Q: The site on this target, a bacterial Pleckstrin homology domain-containing protein from the Terrabacteria group, combines a strand offering backbone hydrogen bonds with a mixture of hydrophobic and charged side chains. How does a nanobody meet such a surface?

The target is: MAELVREGPNLVVKLSAVEKAEAFHNDIRIPWSAVQSITVLDDAIHAVHGLKLPGSRLPGVFAIGTFKSANGTLFAAVHHHTPRGIKVTLLGEPYDTLIIGTPKPEEVIASLKQLGPG

The starting nanobody is: QVQLVESGGGLVQAGGSLRLSCAASGSSTLIVTMGWYRQAPGKQRELVAAINVFGDTKYADSVKGRFTLSRDNAKNTVYLQMNSLKPEDTAVYYCNVGENPEYWGQGTQVTVSS

Modelled complex:
């Protein structure tokens, strides 16, 4: 399952080896200067929209990979059994949105709130 | 569910100063970047200044050296100190979370008379 973590000056979507293969994508590294907001989603499944580029064959995975629409480009990693997740809004990056399914999104946000100077 | 409350606009003579504030609130959201935008009559909305939770700032060239943006992370509040105001600074000033169109407030009018 994909994880959203802080690694130094970057917000990182960590993908498992299987997820990387299915998405044709390495971990996603976003400088914090590009991050606008990080929001709990009660329904990450319905947040995923647009035309999917080639992707997921994993059992239980609703969406993994890149989605394009007239409104922008999003990356999604969402499982059927974990409909809650996190939406990350970005500016000046190839993706404008990340949708990451996680069972306890409030705990992820609490962990990321340790972002202050230092 | 982010709510933004702008305040501090008004009428001021050229060369004067104003201080704008914007308090952001919302459950379930970490607000990483906050900014001020402005729109003068007949012009497109433009970025004035932005600041993130680390204190990193960006300014439009037209306001560098005159405007200072600061942030109180505990209150999720940003302050725009506007010095050496010019009639060209006359506009409605909007606070926003990273140019997200869902979070534009009503704005606050700043009018600089010559």
């Amino acid at each position: 399952m994909a994880e959203l973590v802080r690694e130094g000056p970057n917000l990182v979507v960590k993908l498992s080896a299987v997820e990387k293969a299915e998405a044709f994508h390495n971990d996603i590294r976003i400088p914090w200067s590009a991050v606008q907001s990080i929001t709990v989603l009660d329904d990450a499944i319905h947040a995923v929209h647009g035309l999917k580029l080639p992707g997921s064959r994993l059992p239980g995975v609703f969406a993994i990979g890149t989605f394009k629409s007239a409104n922008g480009t999003l990356f999604a990693a969402v499982h059927h059994h974990t409909p809650r997740g996190i939406k990350v809004t970005l500016l000046g990056e190839p993706y404008d949105t990340l949708i990451i399914g996680t069972p306890k999104p409030e705990e992820v946000i609490a962990s990321l709130k340790q972002l202050g100077p230092g | 569910q982010v709510q933004l409350v702008e305040s501090g606009g008004g009428l001021v003579q050229a060369g004067g100063s104003l201080r704008l504030s914007c308090a952001a609130s919302g459950s379930s959201t970490l607000i990483v970047t906050m900014g001020w935008y402005r729109q003068a009559p007949g012009k497109q909305r433009e970025l004035v200044a932005a600041i993130n939770v680390f204190g990193d700032t960006k300014y439009a060239d037209s306001v560098k050296g005159r405007f200072t943006l600061s942030r109180d992370n505990a209150k999720n509040t940003v302050y725009l100190q506007m010095n050496s105001l010019k009639p060209e600074d006359t506009a409605v000033y909007y606070c926003n979370v990273g140019e997200n169109p869902e979070y534009w407030g009503q704005g606050t009018q700043v009018t600089v008379s010559s």

A: Mainly through CDR1. Numbering each chain sequentially, without an antibody scheme, binder Ser28 and Leu30 pair backbones with target Val40 and Ile38, and binder Val32 and Thr33 with target Gln36. In CDR2, Phe54 rests against target Arg6, Trp32, Leu115 and Gly116. All structures and outcomes here are computed, with no experiment behind them. Each mutant is compared with the template, the best design so far.

Q: Is Thr33→Tyr affinity-enhancing, affinity-reducing or neutral?

A: Strongly affinity-reducing, by prediction. Besides pairing backbones with target Gln36, threonine lies against that residue and hydrogen-bonds to the backbone of target Val35. With tyrosine, no reliable pose emerges, perhaps because the ring cannot fit so near the strand.

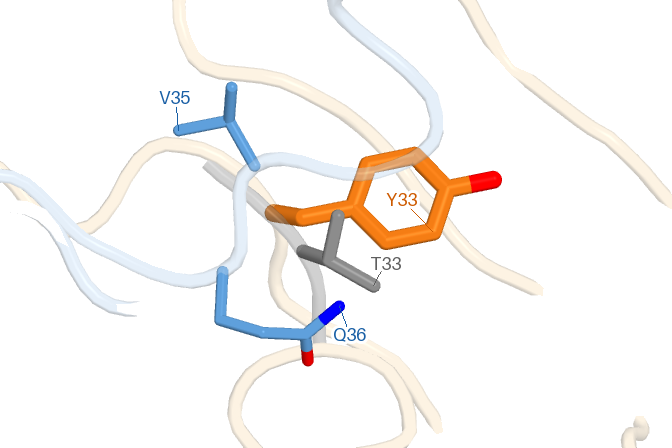
Thr33→Tyr, with the old side chain gray, the new one orange, and target Val35 and Gln36 blue. These views use one predicted model apiece and draw its polar contacts as dashes; the text counts only contacts that most of the models share.

Q: If the Asn52→Asp mutant were built, would it beat the template?

A: Probably not; it is predicted to fall short. This CDR2 asparagine has no consistent target partner, yet aspartate leaves the binder's placement uncertain. The contacts do not explain the loss.

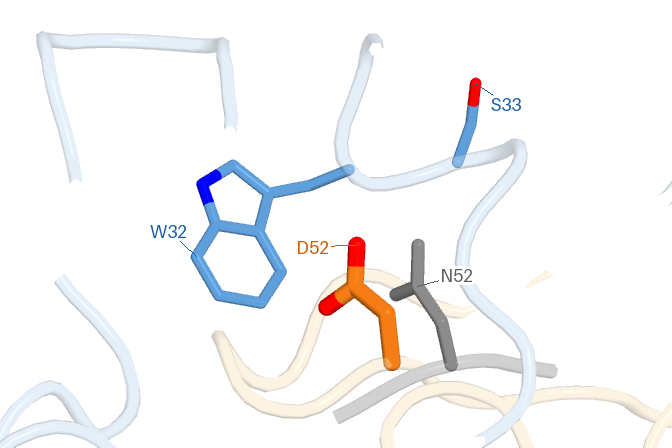
Asn52→Asp, shown with target Trp32 and Ser33.

Q: Suppose Ser28→Arg is introduced. What happens to binding?

A: It is expected to improve, and this mutant becomes the template. Arginine keeps serine's backbone bond and packing with target Val40 and adds a salt bridge to target Asp42, which seems to outweigh the like charge of target Arg84 nearby. Binder Asn73 also settles against target Pro117.

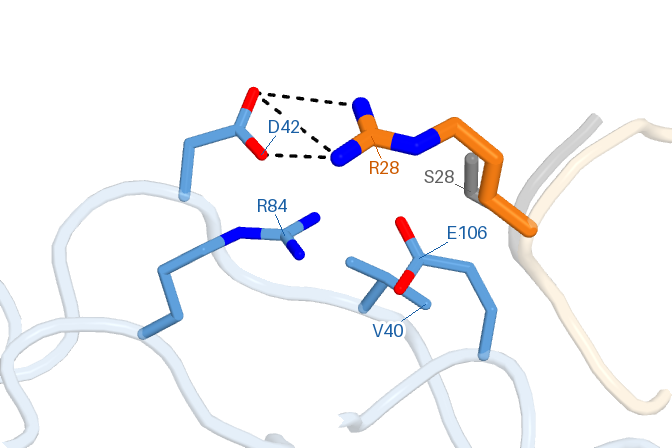
Ser28→Arg among target Val40, Asp42, Arg84 and Glu106.

Q: Is Leu30→Asn likely to strengthen binding?

A: No, predicted binding weakens greatly. This CDR1 leucine nestles among target Ile38, Leu112 and Lys113, whereas the asparagine mutant finds no dependable pose. A polar amide is probably a poor match for that largely hydrocarbon surface.

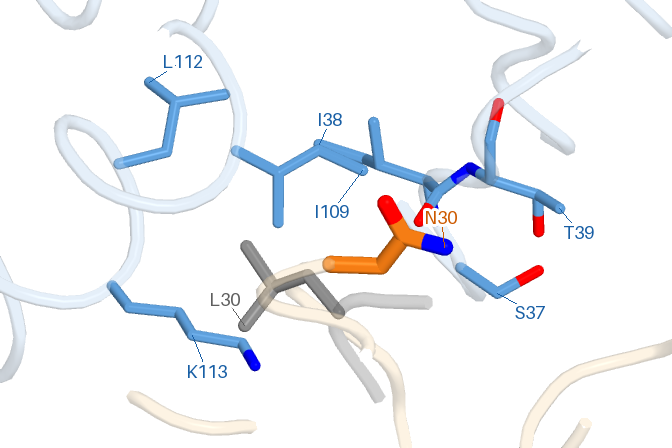
Leu30→Asn laid onto the earlier design's pose, with target Ile38, Ile109, Leu112 and Lys113.

Q: Does Arg28→Tyr improve binding?

A: No, modelled binding is worse. Tyrosine holds on to target Val40 and leans on Glu106, but gives up the salt bridge to Asp42. Binder Thr29 gains packing with target Thr39, while binder Thr33 loses its contacts with target Val35 and Gln36. The added packing apparently cannot repay those losses.

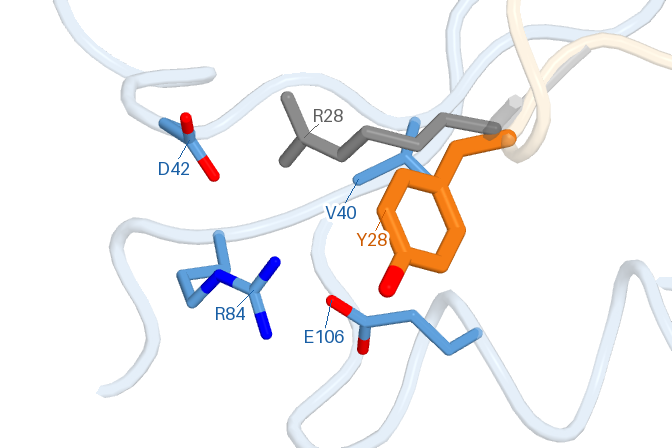
Arg28→Tyr beside target Val40, Asp42, Arg84 and Glu106.

Q: Is the Gly98→Asp mutant predicted to be the better binder?

A: No, it is predicted to be worse. This CDR3 glycine only grazes target Gln36, and with aspartate the complex has no well-defined arrangement. The loop may need glycine's small size or backbone freedom here.

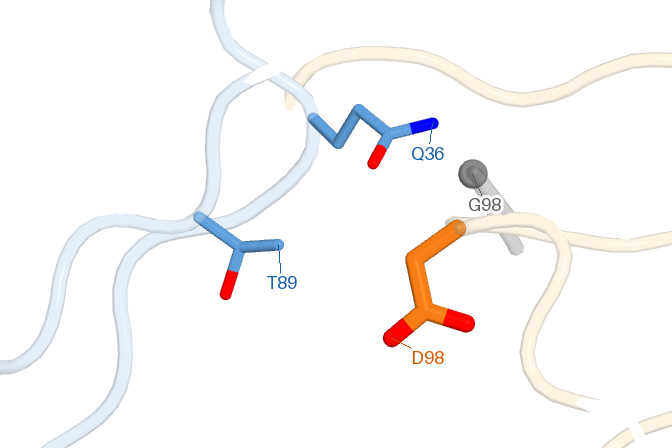
Gly98→Asp with target Gln36 and Thr89.

Q: How would you categorise the effect of Phe54→Met on affinity?

A: As neutral in the predictions, so the template keeps phenylalanine. There the ring lies against target Arg6 and Trp32; methionine meets target Leu115 instead, and binder Asn73 parts from target Pro117. One set of packing contacts seems about as useful as the other.

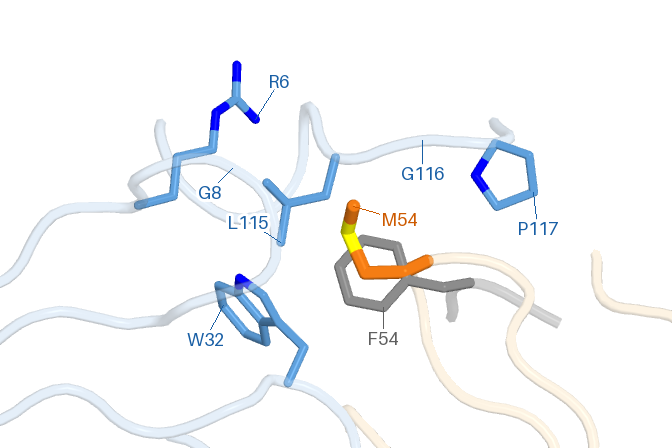
Phe54→Met amid target Arg6, Trp32, Leu115 and Pro117.

Q: Would a Glu99→Gly mutant outdo the template?

A: Most likely, yes, by a large predicted margin. It becomes the template, carrying Arg28 along. In CDR3, glutamate only brushes target Gln36 and Leu91, and glycine is just as lightly engaged with Gln36 and Thr89. Binder Asn73 loses target Pro117, so the contacts do not account for the gain. Removing a charge or freeing the loop's backbone might help.

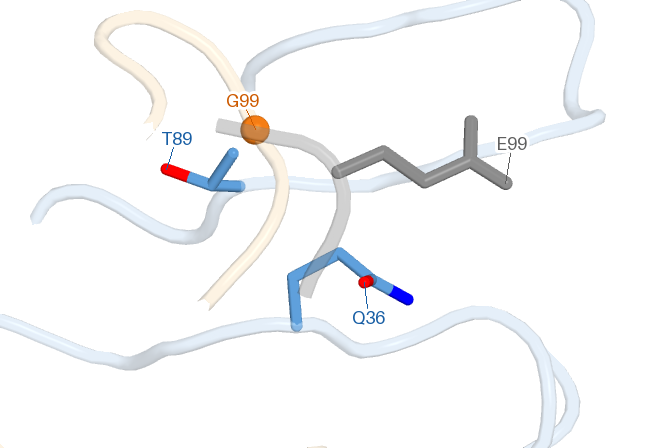
Glu99→Gly, with the old binder laid onto the new pose beside target Gln36 and Thr89.

Q: What would Val97→Asn do to binding?

A: It is predicted to weaken it severely. This CDR3 valine skims target Gln36 and Ser37, and asparagine only Gln36, while binder Thr29 gains packing with target Thr39. Such small changes explain little; valine may instead support the nanobody's own structure at the base of the loop.

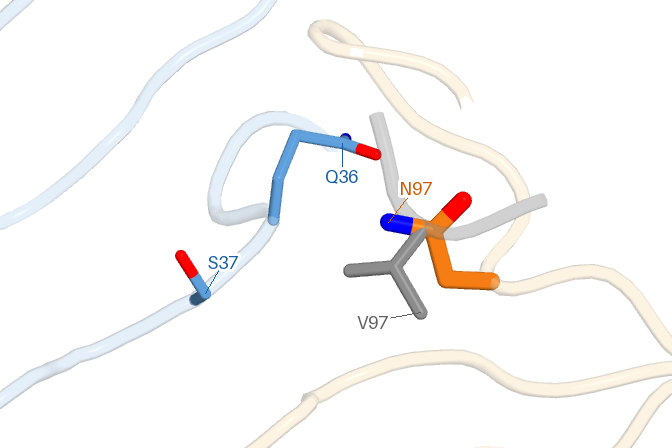
Val97→Asn near target Gln36 and Ser37.

Q: Is Val32→Leu likely to tighten binding?

A: No, it is expected to loosen it. The binder's valine fits against target Trp32, Val35, Gln36 and Ile38. Leucine keeps the backbone bond to Gln36 but no longer meets Ile38. Binder Thr33 also loses its hydrogen bond to target Val35, and binder Phe54 its packing with target Arg6. Both side chains are hydrophobic, so shape probably makes the difference.

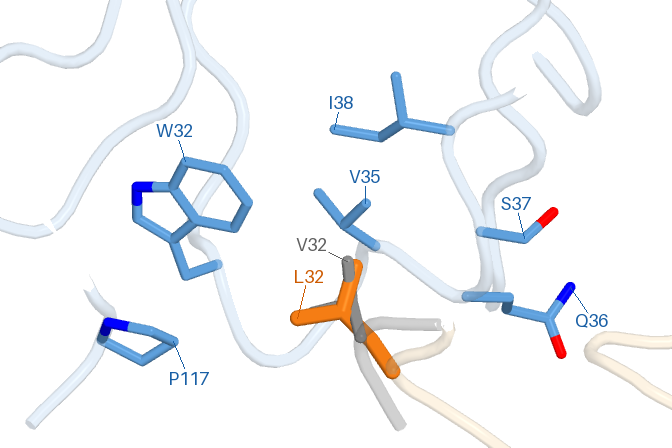
Val32→Leu with target Trp32, Val35, Gln36 and Ile38.

Q: Does Gly98→Val help binding?

A: No, computed binding is far worse. Glycine lightly touches target Gln36 and Thr89, and valine only Gln36. Binder Val97 and Gly99 pick up contacts with that glutamine, while binder Thr33 lets go of both it and target Val35. As with aspartate, a side chain here may distort CDR3, in this case at CDR1's expense.

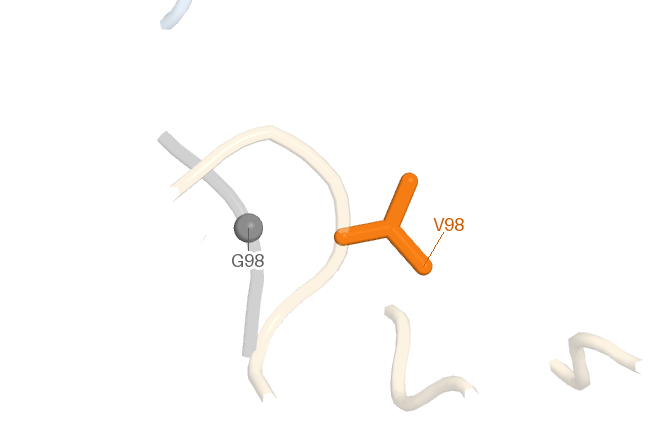
Gly98→Val, with the old binder laid onto the new pose and no target residue close enough to draw.

Q: Do the predictions favor Asn100→Glu over the template?

A: No, they place it below. Both residues at this CDR3 position make a backbone hydrogen bond to target Lys87, so the contacts leave the difference unexplained.

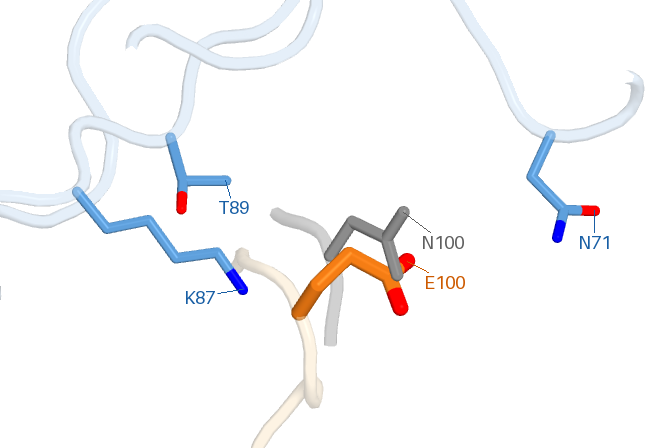
Asn100→Glu alongside target Asn71, Lys87 and Thr89.

Q: Does Val32→Ser count as enhancing, reducing or neutral for affinity?

A: Reducing, and the predicted drop is large. Valine supplies a backbone bond to target Gln36 and packing against Trp32, Val35 and Ile38; the serine mutant cannot be placed with confidence. Serine is probably too small and polar for a patch where leucine seems too long.

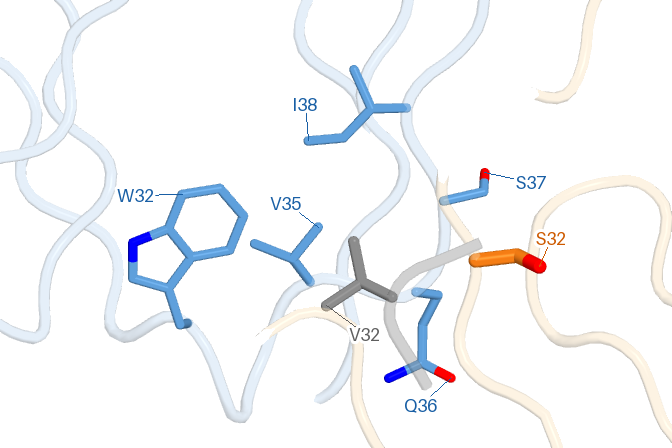
Val32→Ser beside target Trp32, Val35, Gln36 and Ile38.

Q: Assuming Val97→Ser were made, would it beat the template?

A: Probably not; it is predicted to fall far short. Valine's faint contacts with target Gln36 and Ser37 disappear. Binder Gly99 gains a backbone bond to target Gln36, but binder Thr33 loses its hold on target Val35 and Gln36. Together with the asparagine mutant, this suggests that a hydrophobic, branched residue here helps position the loops.

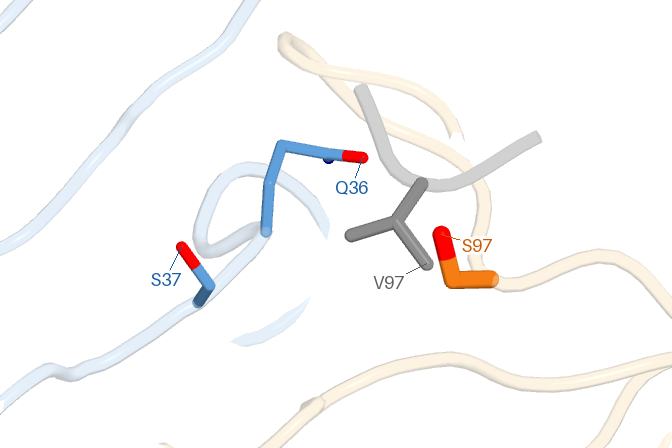
Val97→Ser with target Gln36 and Ser37.

Q: Suppose Phe54→Asp goes in. How does binding respond?

A: It is predicted to improve, and the substitution joins Arg28 and Gly99 in the template. The ring's packing against target Arg6, Trp32, Gly116 and Pro117 gives way to a salt bridge with Arg6, while binder Val53 comes to rest on target Trp32. Pairing the arginine's charge appears more useful than covering it, particularly with a neighbour attending to the tryptophan.

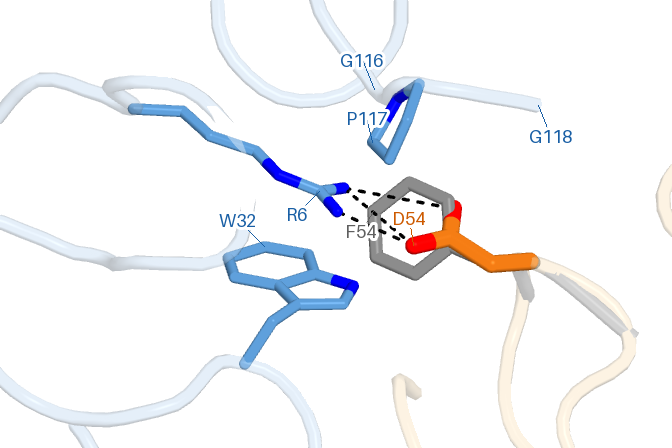
Phe54→Asp among target Arg6, Trp32, Gly116 and Pro117.

Q: Is Asp54→Val likely to strengthen binding?

A: No, a steep decline is predicted. Valine cannot form the salt bridge and scarcely reaches target Arg6 and Trp32. Binder Val53 loses target Trp32 and binder Gly98 its backbone bond to target Gln36, although binder Val32 and Asn100 gain contacts with target Ser37 and Lys87, respectively. Valine seems to offer neither aspartate's charge nor the reach of phenylalanine or methionine.

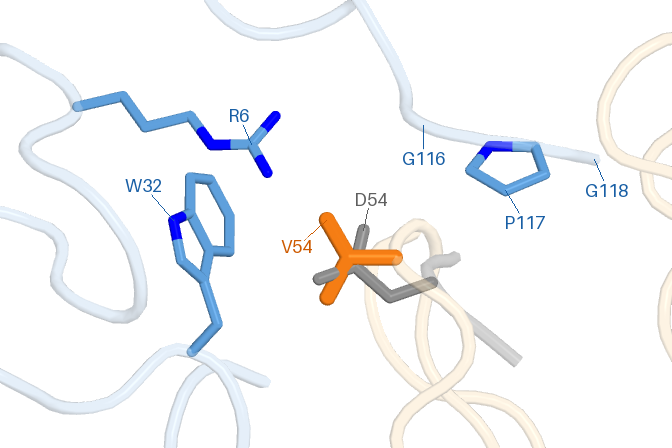
Asp54→Val with target Arg6, Trp32, Gly116 and Pro117.

Q: Does Asn100→Asp improve binding?

A: No, predicted binding worsens. In this template, asparagine makes only glancing contact with target Asn71, Lys87, Thr89 and Asp96. Aspartate gains a backbone bond and a salt bridge with Lys87, while binder Gly98 shifts its backbone bond from target Gln36 to Ser37. The added contacts do not explain a loss. Since glutamate also falls short, negative charge may be costly here, perhaps because target Asp96 is near.

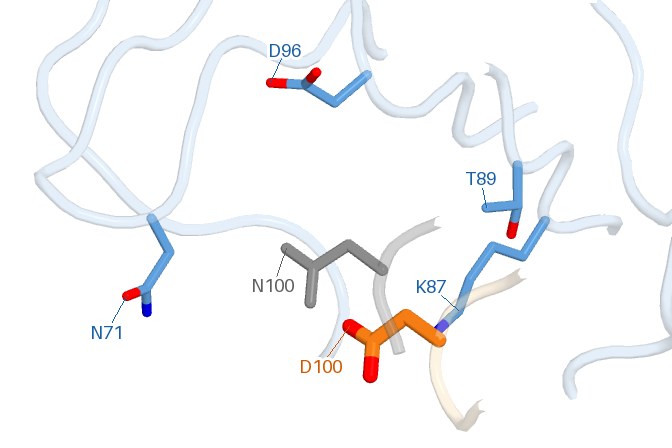
Asn100→Asp amid target Asn71, Lys87, Thr89 and Asp96.

Q: Which design comes out best overall?

A: Ser28→Arg + Phe54→Asp + Glu99→Gly, which has a confidently modelled interface and is predicted to bind far better than the starting nanobody.

Its sequence is: QVQLVESGGGLVQAGGSLRLSCAASGSRTLIVTMGWYRQAPGKQRELVAAINVDGDTKYADSVKGRFTLSRDNAKNTVYLQMNSLKPEDTAVYYCNVGGNPEYWGQGTQVTVSS

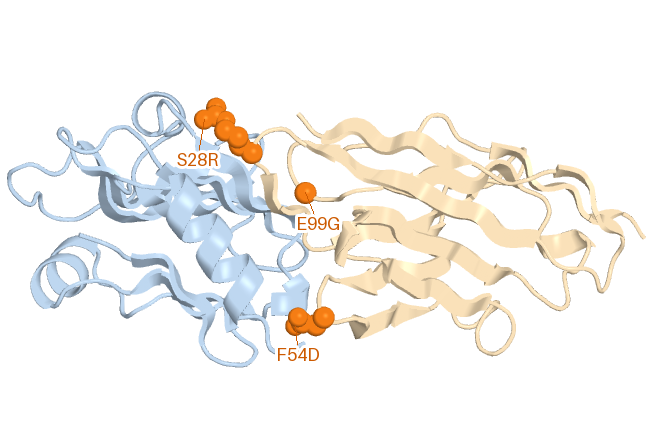
The whole final complex, with the target pale blue, the binder pale orange and the side chains that differ from the start as orange spheres.

Q: What does this target want from a binder?

A: The predictions favor a CDR1 that pairs its backbone with the target strand at Gln36, Ile38 and Val40. Along it, they favor hydrophobic Leu30, compact Val32 and small, hydrogen-bonding Thr33 on the binder, with Thr29 bonding to target Thr39. On the flanks they favor complementary charges: in the final design, binder Arg28 pairs with target Asp42 and Glu106, and binder Asp54 with target Arg6, while binder Val53 covers target Trp32. In CDR3 they prefer valine at 97 and glycines at 98 and 99, even though direct contact is sparse, chiefly a backbone bond from Gly98 to target Gln36.

They disfavor the polar replacements tried at binder positions 30, 32 and 97, extra bulk at 32, 33 and 98, tyrosine in place of arginine at 28, and valine at 54. Acidic residues fare worse at 52, 98, 99 and 100, even where one makes a salt bridge, so a charge pair needs to be judged together with its surroundings.